User: The target is a DinB-like domain-containing protein from Bacillales, and the surface to be covered is a mostly greasy patch of helices, dotted with arginines and edged by loops. The binder is a minibinder of 63 residues.
Target sequence: MKSEKIDFYFHKLQQQREAFYHKLSINEIGAWVKPKPDKWSVGETLYHLVLMVRMFRRFSGLYIPVMTPVAHLRKNKAYQTEIHDIYKEYNQKKRKPMKAPFVIDPPAELENKRSIEEIKKMLEEETNQLISLTSHVDERIAGQIYYPDPIAHYPNLIQCIHLLAIHENHHYKLVEEYFDMGI
Starting binder: SKKEEIDEIKEELLKAAAKVLEKMMKMEQDEEPDEDDEEDLKEDVQEAVKITKKLVKAIKDKD
How does the binder sit on that surface?

Expert: Two binder helices do the work. Helix 1 lies along the target's M55, F59 and L62, with its start near R74, P148 and Y154 and its far end near L51, P101 and I104. Helix 2 covers V66, P69, V70 and L73. The target's R54, R58 and R74 add positive charge around the grease. Nothing here is measured in a laboratory: the structures and the effects on binding are all computed predictions.

User: The first change is E28Q, toward the far end of helix 1. E28 forms salt bridges with the target's R54 and R58. What happens when that charge is removed?

Expert: Predicted affinity is much higher, and E28Q becomes the working design. Q28 hydrogen-bonds to the backbone of the target's L51 and to R58, and rests against M55. A neutral but polar side chain may suit this mix of grease and polar groups better than a full charge, though the contacts don't account for the size of the gain.

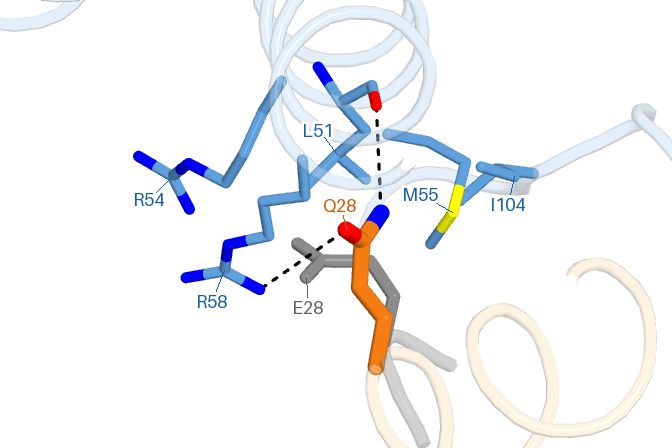
E28Q on the binder, with the old side chain in gray, the new one in orange and the target's L51, R54, M55, R58 and I104 in blue. These views use one predicted model apiece and draw its polar contacts as dashes; some don't hold up in repeat predictions, and the text doesn't count them.

User: Next is T52S on helix 2, where T52 rests against the target's V66. The change trims one methyl group. Does that matter?

Expert: This design ranks better, so T52S is kept. Yet S52 only grazes V66 and V70, and the binder's V49 loses its own contact with V66. The visible contacts shrink, so they don't explain the improvement.

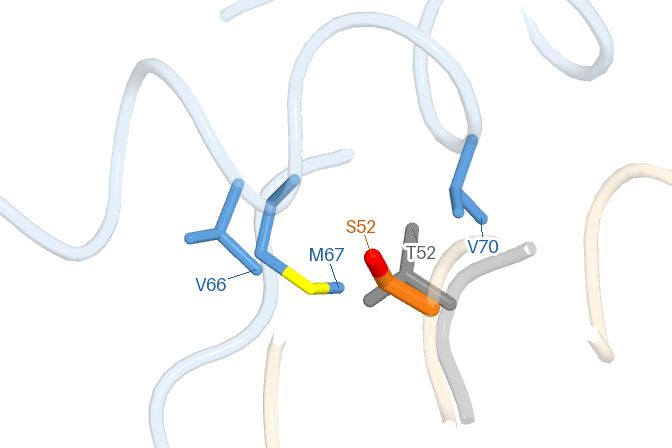
T52S on the binder, beside the target's V66, M67 and V70.

User: Now three changes on helix 1 together: A17Q/A18V/M24V. A17 touches the target's Y63 and P148, A18 touches P148, and M24 reaches M55, R58, F59 and L62. How does the set fare?

Expert: It is far inferior by the score, and the working design stays as it was. The model no longer settles on a trustworthy placement, so no new contacts can be read. V24 is shorter than M24 and Q17 is bulkier and more polar than A17; either could disturb the fit, but the set doesn't show which change is to blame.

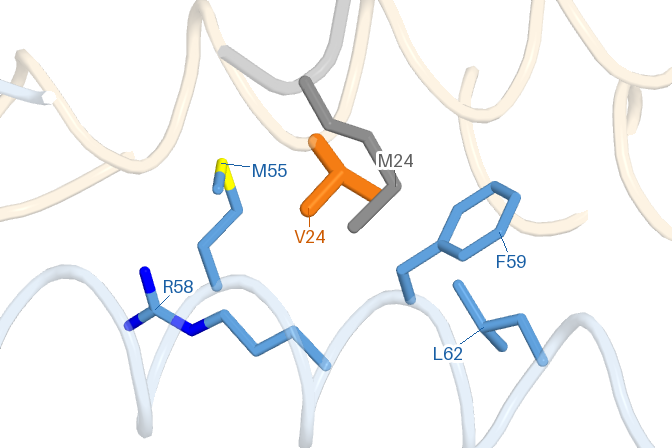
M24V on the binder, facing the target's M55, R58, F59 and L62.

User: V20I adds one carbon in the middle of helix 1, where V20 packs against the target's F59. What does the extra bulk do?

Expert: Very little: the design ranks level with the working one, which is kept. I20 still packs against F59, and S52 on helix 2 now hydrogen-bonds to the backbone of V66. Both side chains are greasy and branched, which probably explains why they are interchangeable here.

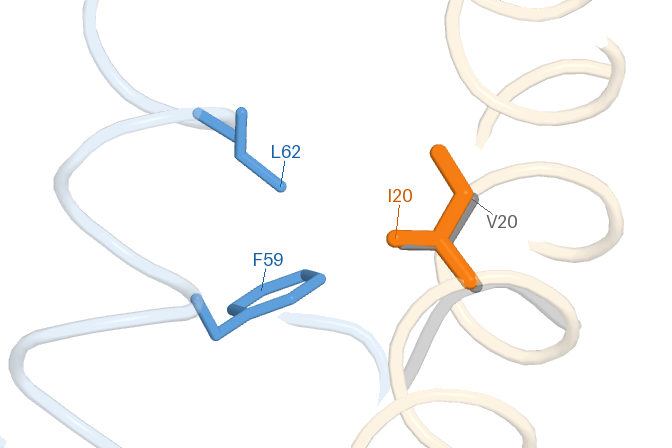
V20I on the binder, near the target's F59 and L62.

User: Another set, L14I/M24Q/V56L. L14 packs against the target's P148 and Y154, M24 against M55, R58, F59 and L62, and V56, on helix 2, against P69, V70 and L73. Can the interface take all three?

Expert: The set is expected to hurt badly, so it isn't carried forward. Again the predicted complex is too uncertain to give contacts. Q24 would put a polar group among greasy neighbours, a plausible cost, but L14I and V56L reshape the packing at the same time and may share the blame.

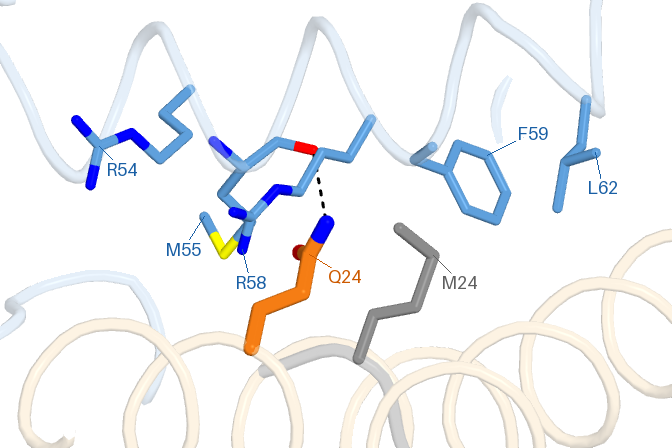
M24Q on the binder, with the target's R54, M55, R58, F59 and L62.

User: What about M24A/V56I/I59V? M24 and V56 have the contacts just described, and I59 packs against the target's L73 from helix 2. All three new residues are greasy.

Expert: Predicted affinity is much lower, and the working design stands. No reliable docking emerges, so the contacts can't say why. A24 is far smaller than M24 and could leave a gap over F59 and L62, though the two helix 2 changes can't be cleared.

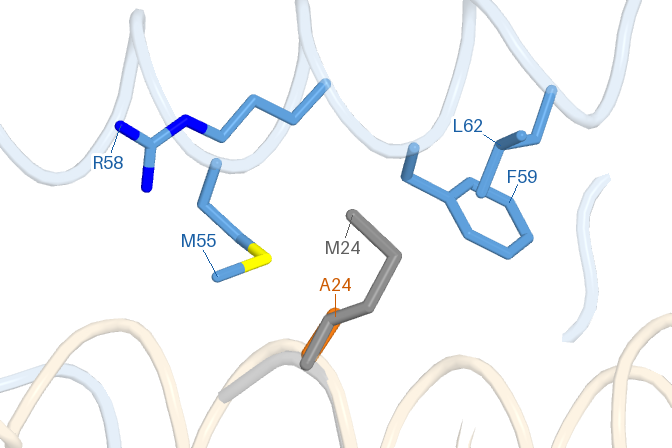
M24A laid onto the earlier design's pose, with the target's M55, R58, F59 and L62.

User: The next design is L14K/Q29Y/V49A. L14 packs against the target's P148 and Y154, Q29 lightly touches V103 and I104, and V49 on helix 2 lightly touches V66. What comes of it?

Expert: It ranks far worse and is dropped. This time the contacts can be read. K14 only brushes P148 and Y154, and A18 loses its hold on P148. Y29 does pack against I104, A49 touches V66 as lightly as before, and S52 gains both packing and a backbone hydrogen bond at V66. Trading a greasy side chain for a charged one at 14 is the likeliest cost, but the three changes aren't separated.

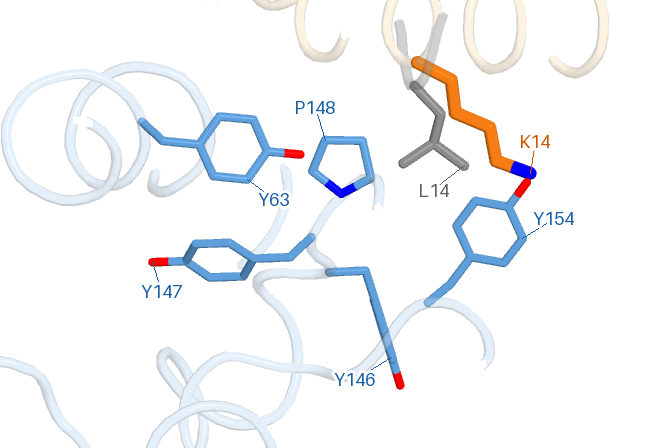
L14K on the binder, near the target's Y63, Y146, Y147, P148 and Y154.

User: Then L21F/Q28I/L55V. L21 packs against the target's M55 and F59, Q28 packs on L51 and M55 and hydrogen-bonds to the backbone of L51, and L55 packs against V70. Do these swaps keep the fit?

Expert: The predictions say no: the design is far inferior by the score, and the working design remains. Its placement on the target is unresolved. I28 can't make the side-chain hydrogen bond that Q28 makes, while F21 and V55 alter size in opposite directions. Any of these might contribute.

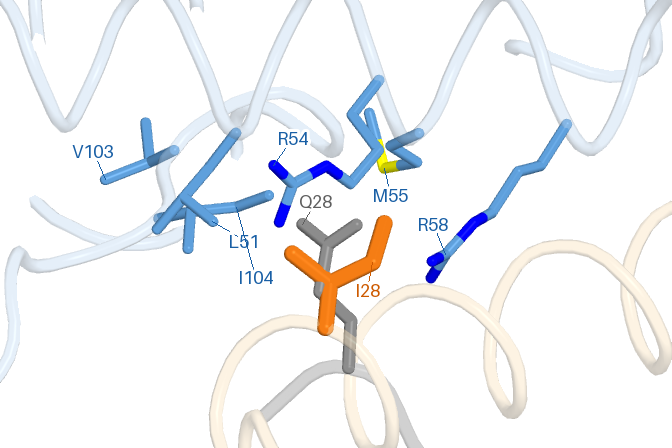
Q28I on the binder, near the target's L51, R54, M55, R58, V103 and I104.

User: A18G/M24L/L55F comes next. A18 touches the target's P148, M24 covers M55, R58, F59 and L62, and L55 packs against V70. Is this mix of smaller, similar and larger side chains accepted?

Expert: It is expected to hurt a great deal, and nothing is carried forward. The model gives no dependable pose. G18 gives up a small greasy contact and may loosen the helix, while F55 brings a bulky ring to V70. M24L is the mildest swap of the three, but this design alone can't clear it.

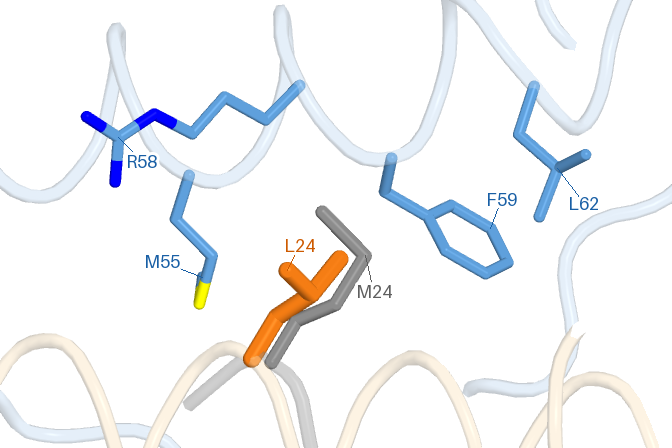
M24L on the binder, here alongside A18G and L55F, with the target's M55, R58, F59 and L62.

User: Now K10D/A17G/M24L. K10 sits near the target's R74, positive beside positive. A17 touches Y63 and P148, and M24 has the contacts given before. What is the result?

Expert: This design ranks better, and all three changes enter the working design. D10 forms a salt bridge with R74, G17 only skims F59, Y63 and P148, and L24 keeps every target contact that M24 had. S52 also packs against V66 and hydrogen-bonds to its backbone. Replacing repulsion with attraction at R74 is a likely help, but no design isolates it. Since M24L is accepted here, suspicion over the previous design shifts toward A18G, L55F or the combination.

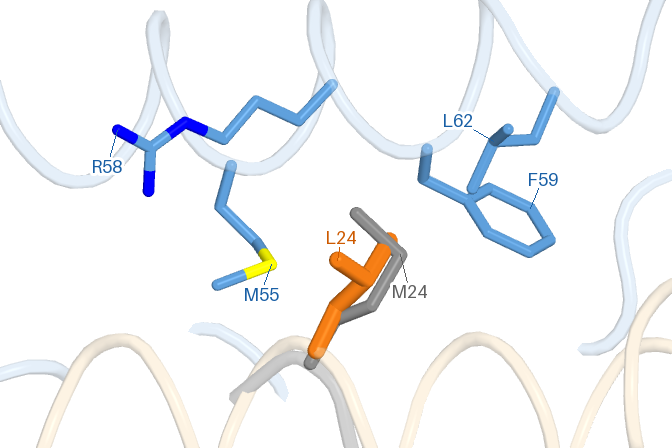
M24L on the binder, here alongside K10D and A17G, with the target's M55, R58, F59 and L62.

User: V20I returns, now on the updated working design. V20 still packs against the target's F59. Does the new background change the answer?

Expert: No, the two remain about equal by the score, and V20 stays. I20 keeps the F59 contact, while M25 loses its contact with P101. As before, one extra carbon on a greasy side chain seems to make little difference.

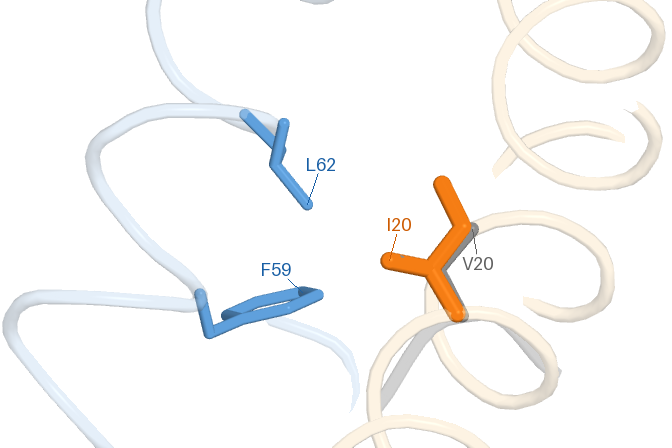
V20I on the updated binder, near the target's F59 and L62.

User: Three larger side chains follow: G17I/A18W/S52F. G17 skims the target's F59, Y63 and P148, A18 packs against P148, and S52 packs against V66 and hydrogen-bonds to its backbone. Is there space for them?

Expert: Apparently not: predicted affinity falls sharply, and the working design holds. No pose can be trusted. All three changes add bulk where small residues sit close to the target, so crowding is a fair inference, and F52 also can't make S52's hydrogen bond. Which one does most harm is unknown.

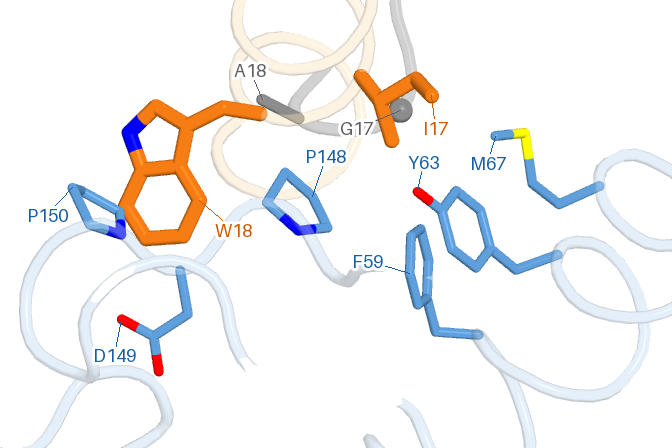
G17I and A18W on the binder, near the target's F59, Y63, M67, P148, D149 and P150.

User: M25L is a single change on helix 1. M25 packs against the target's M55 and P101. Is a branched side chain any different from a flexible one?

Expert: Hardly. The design ranks about the same, so M25 stays. L25 keeps M55 and P101 and adds I104, yet that extra contact brings no clear predicted gain. The two residues are similar in size and greasiness, which fits the result.

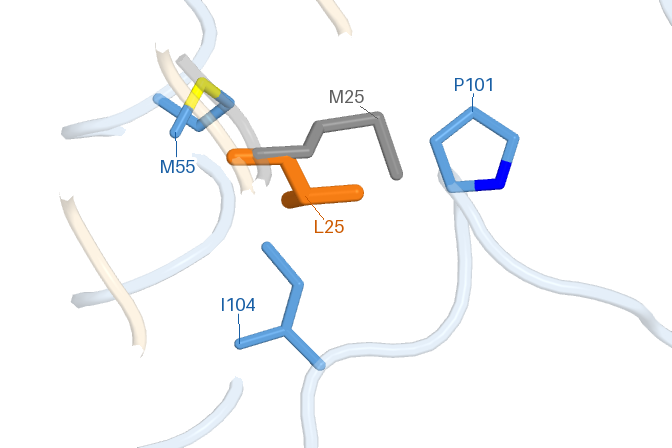
M25L on the binder, with the target's M55, P101 and I104.

User: V20I/M25L/Q28M combines two familiar changes with a new one. V20 packs against the target's F59, M25 against M55 and P101, and Q28 packs on M55 and hydrogen-bonds to the backbone of L51. Where does this land?

Expert: Level with the working design, which is retained. M28 gives up the hydrogen bond but packs against L51, R54 and M55. I20 holds F59, L25 touches M55, P101 and I104, and L24 loses M55. Greasy contact may make up for the lost polar one at 28, as far as a combined design can show.

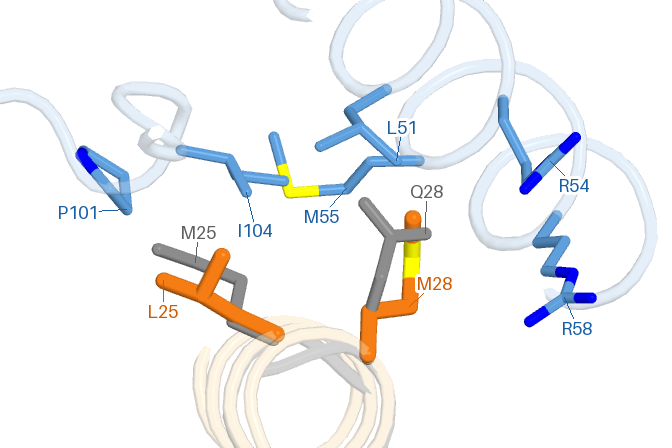
Q28M and M25L on the binder, near the target's L51, R54, M55, R58, P101 and I104.

User: L24R is made alone. L24 packs against the target's M55, R58, F59 and L62. Can a long, charged side chain replace it?

Expert: It is predicted to be far worse, and the change is rejected. R24 ends up close to the target's R58, like charge facing like, and its packing is gone. L21 loses M55 as well. Lost greasy contact plus repulsion is the likely reason, and here a single change carries the whole effect.

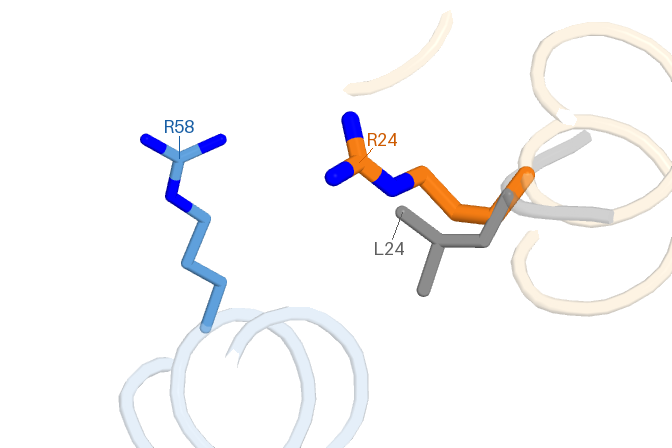
L24R, with the old binder laid onto the new pose, beside the target's R58.

User: Last is K53R on helix 2, where K53 has no steady contact with the target. Does the swap register at all?

Expert: Not noticeably; the design scores about even, and K53 is kept. R53 has no steady target contact either. L21 loses its contact with F102, with no clear effect on the ranking. Swapping one positive residue for another away from the interface gives little reason for change.

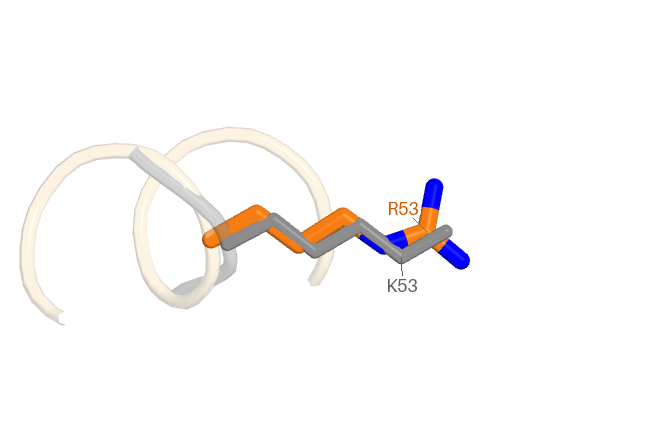
K53R on the binder, with no target residue close enough to be drawn.

User: Which design stands at the end?

Expert: The one carrying K10D/A17G/M24L/E28Q/T52S, which ranks far better than the start.
Final binder: SKKEEIDEIDEELLKAGAKVLEKLMKMQQDEEPDEDDEEDLKEDVQEAVKISKKLVKAIKDKD

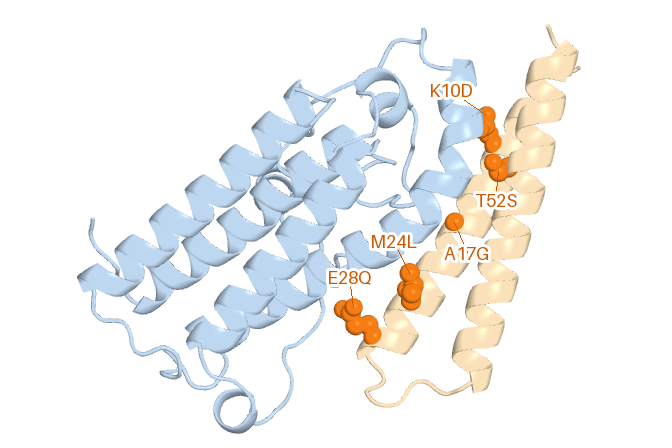
The whole final complex, with the target in pale blue, the binder in pale orange and the side chains that differ from the start as orange spheres.

User: So what does this target want from a binder?

Expert: The predictions favor a greasy ridge on helix 1. Position 24 is central: M or L covers the target's M55, R58, F59 and L62, R alone is strongly disfavored, and V, Q and A appear only in sets that fail. Position 20 accepts V or I against F59, and 25 accepts M or L against M55 and P101. L14 and L21 are best left as leucine, since their replacements were seen only in failing sets.

Polar groups belong at the rim. Q28 is favored over E28 near L51 and R58; M is tolerated there in one combination, while I sits in a failing one. D10 offers a negative partner for R74, although its benefit isn't isolated.

Small residues suit the close approaches. Position 17 takes A or G, 18 is best kept as A, and S52 is favored over T beside V66. Larger replacements at all three occur only in failing sets.

On helix 2, L55, V56 and I59 cover V70, P69 and L73. Every set that alters them does far worse, but always with other changes, so keeping them is caution rather than proof. Position 53 looks free to be K or R.

Above all, avoid positive charge facing the target's arginines, polar or undersized side chains at 24, and bulk at 17, 18 and 52. Whether any of these designs truly binds remains unknown.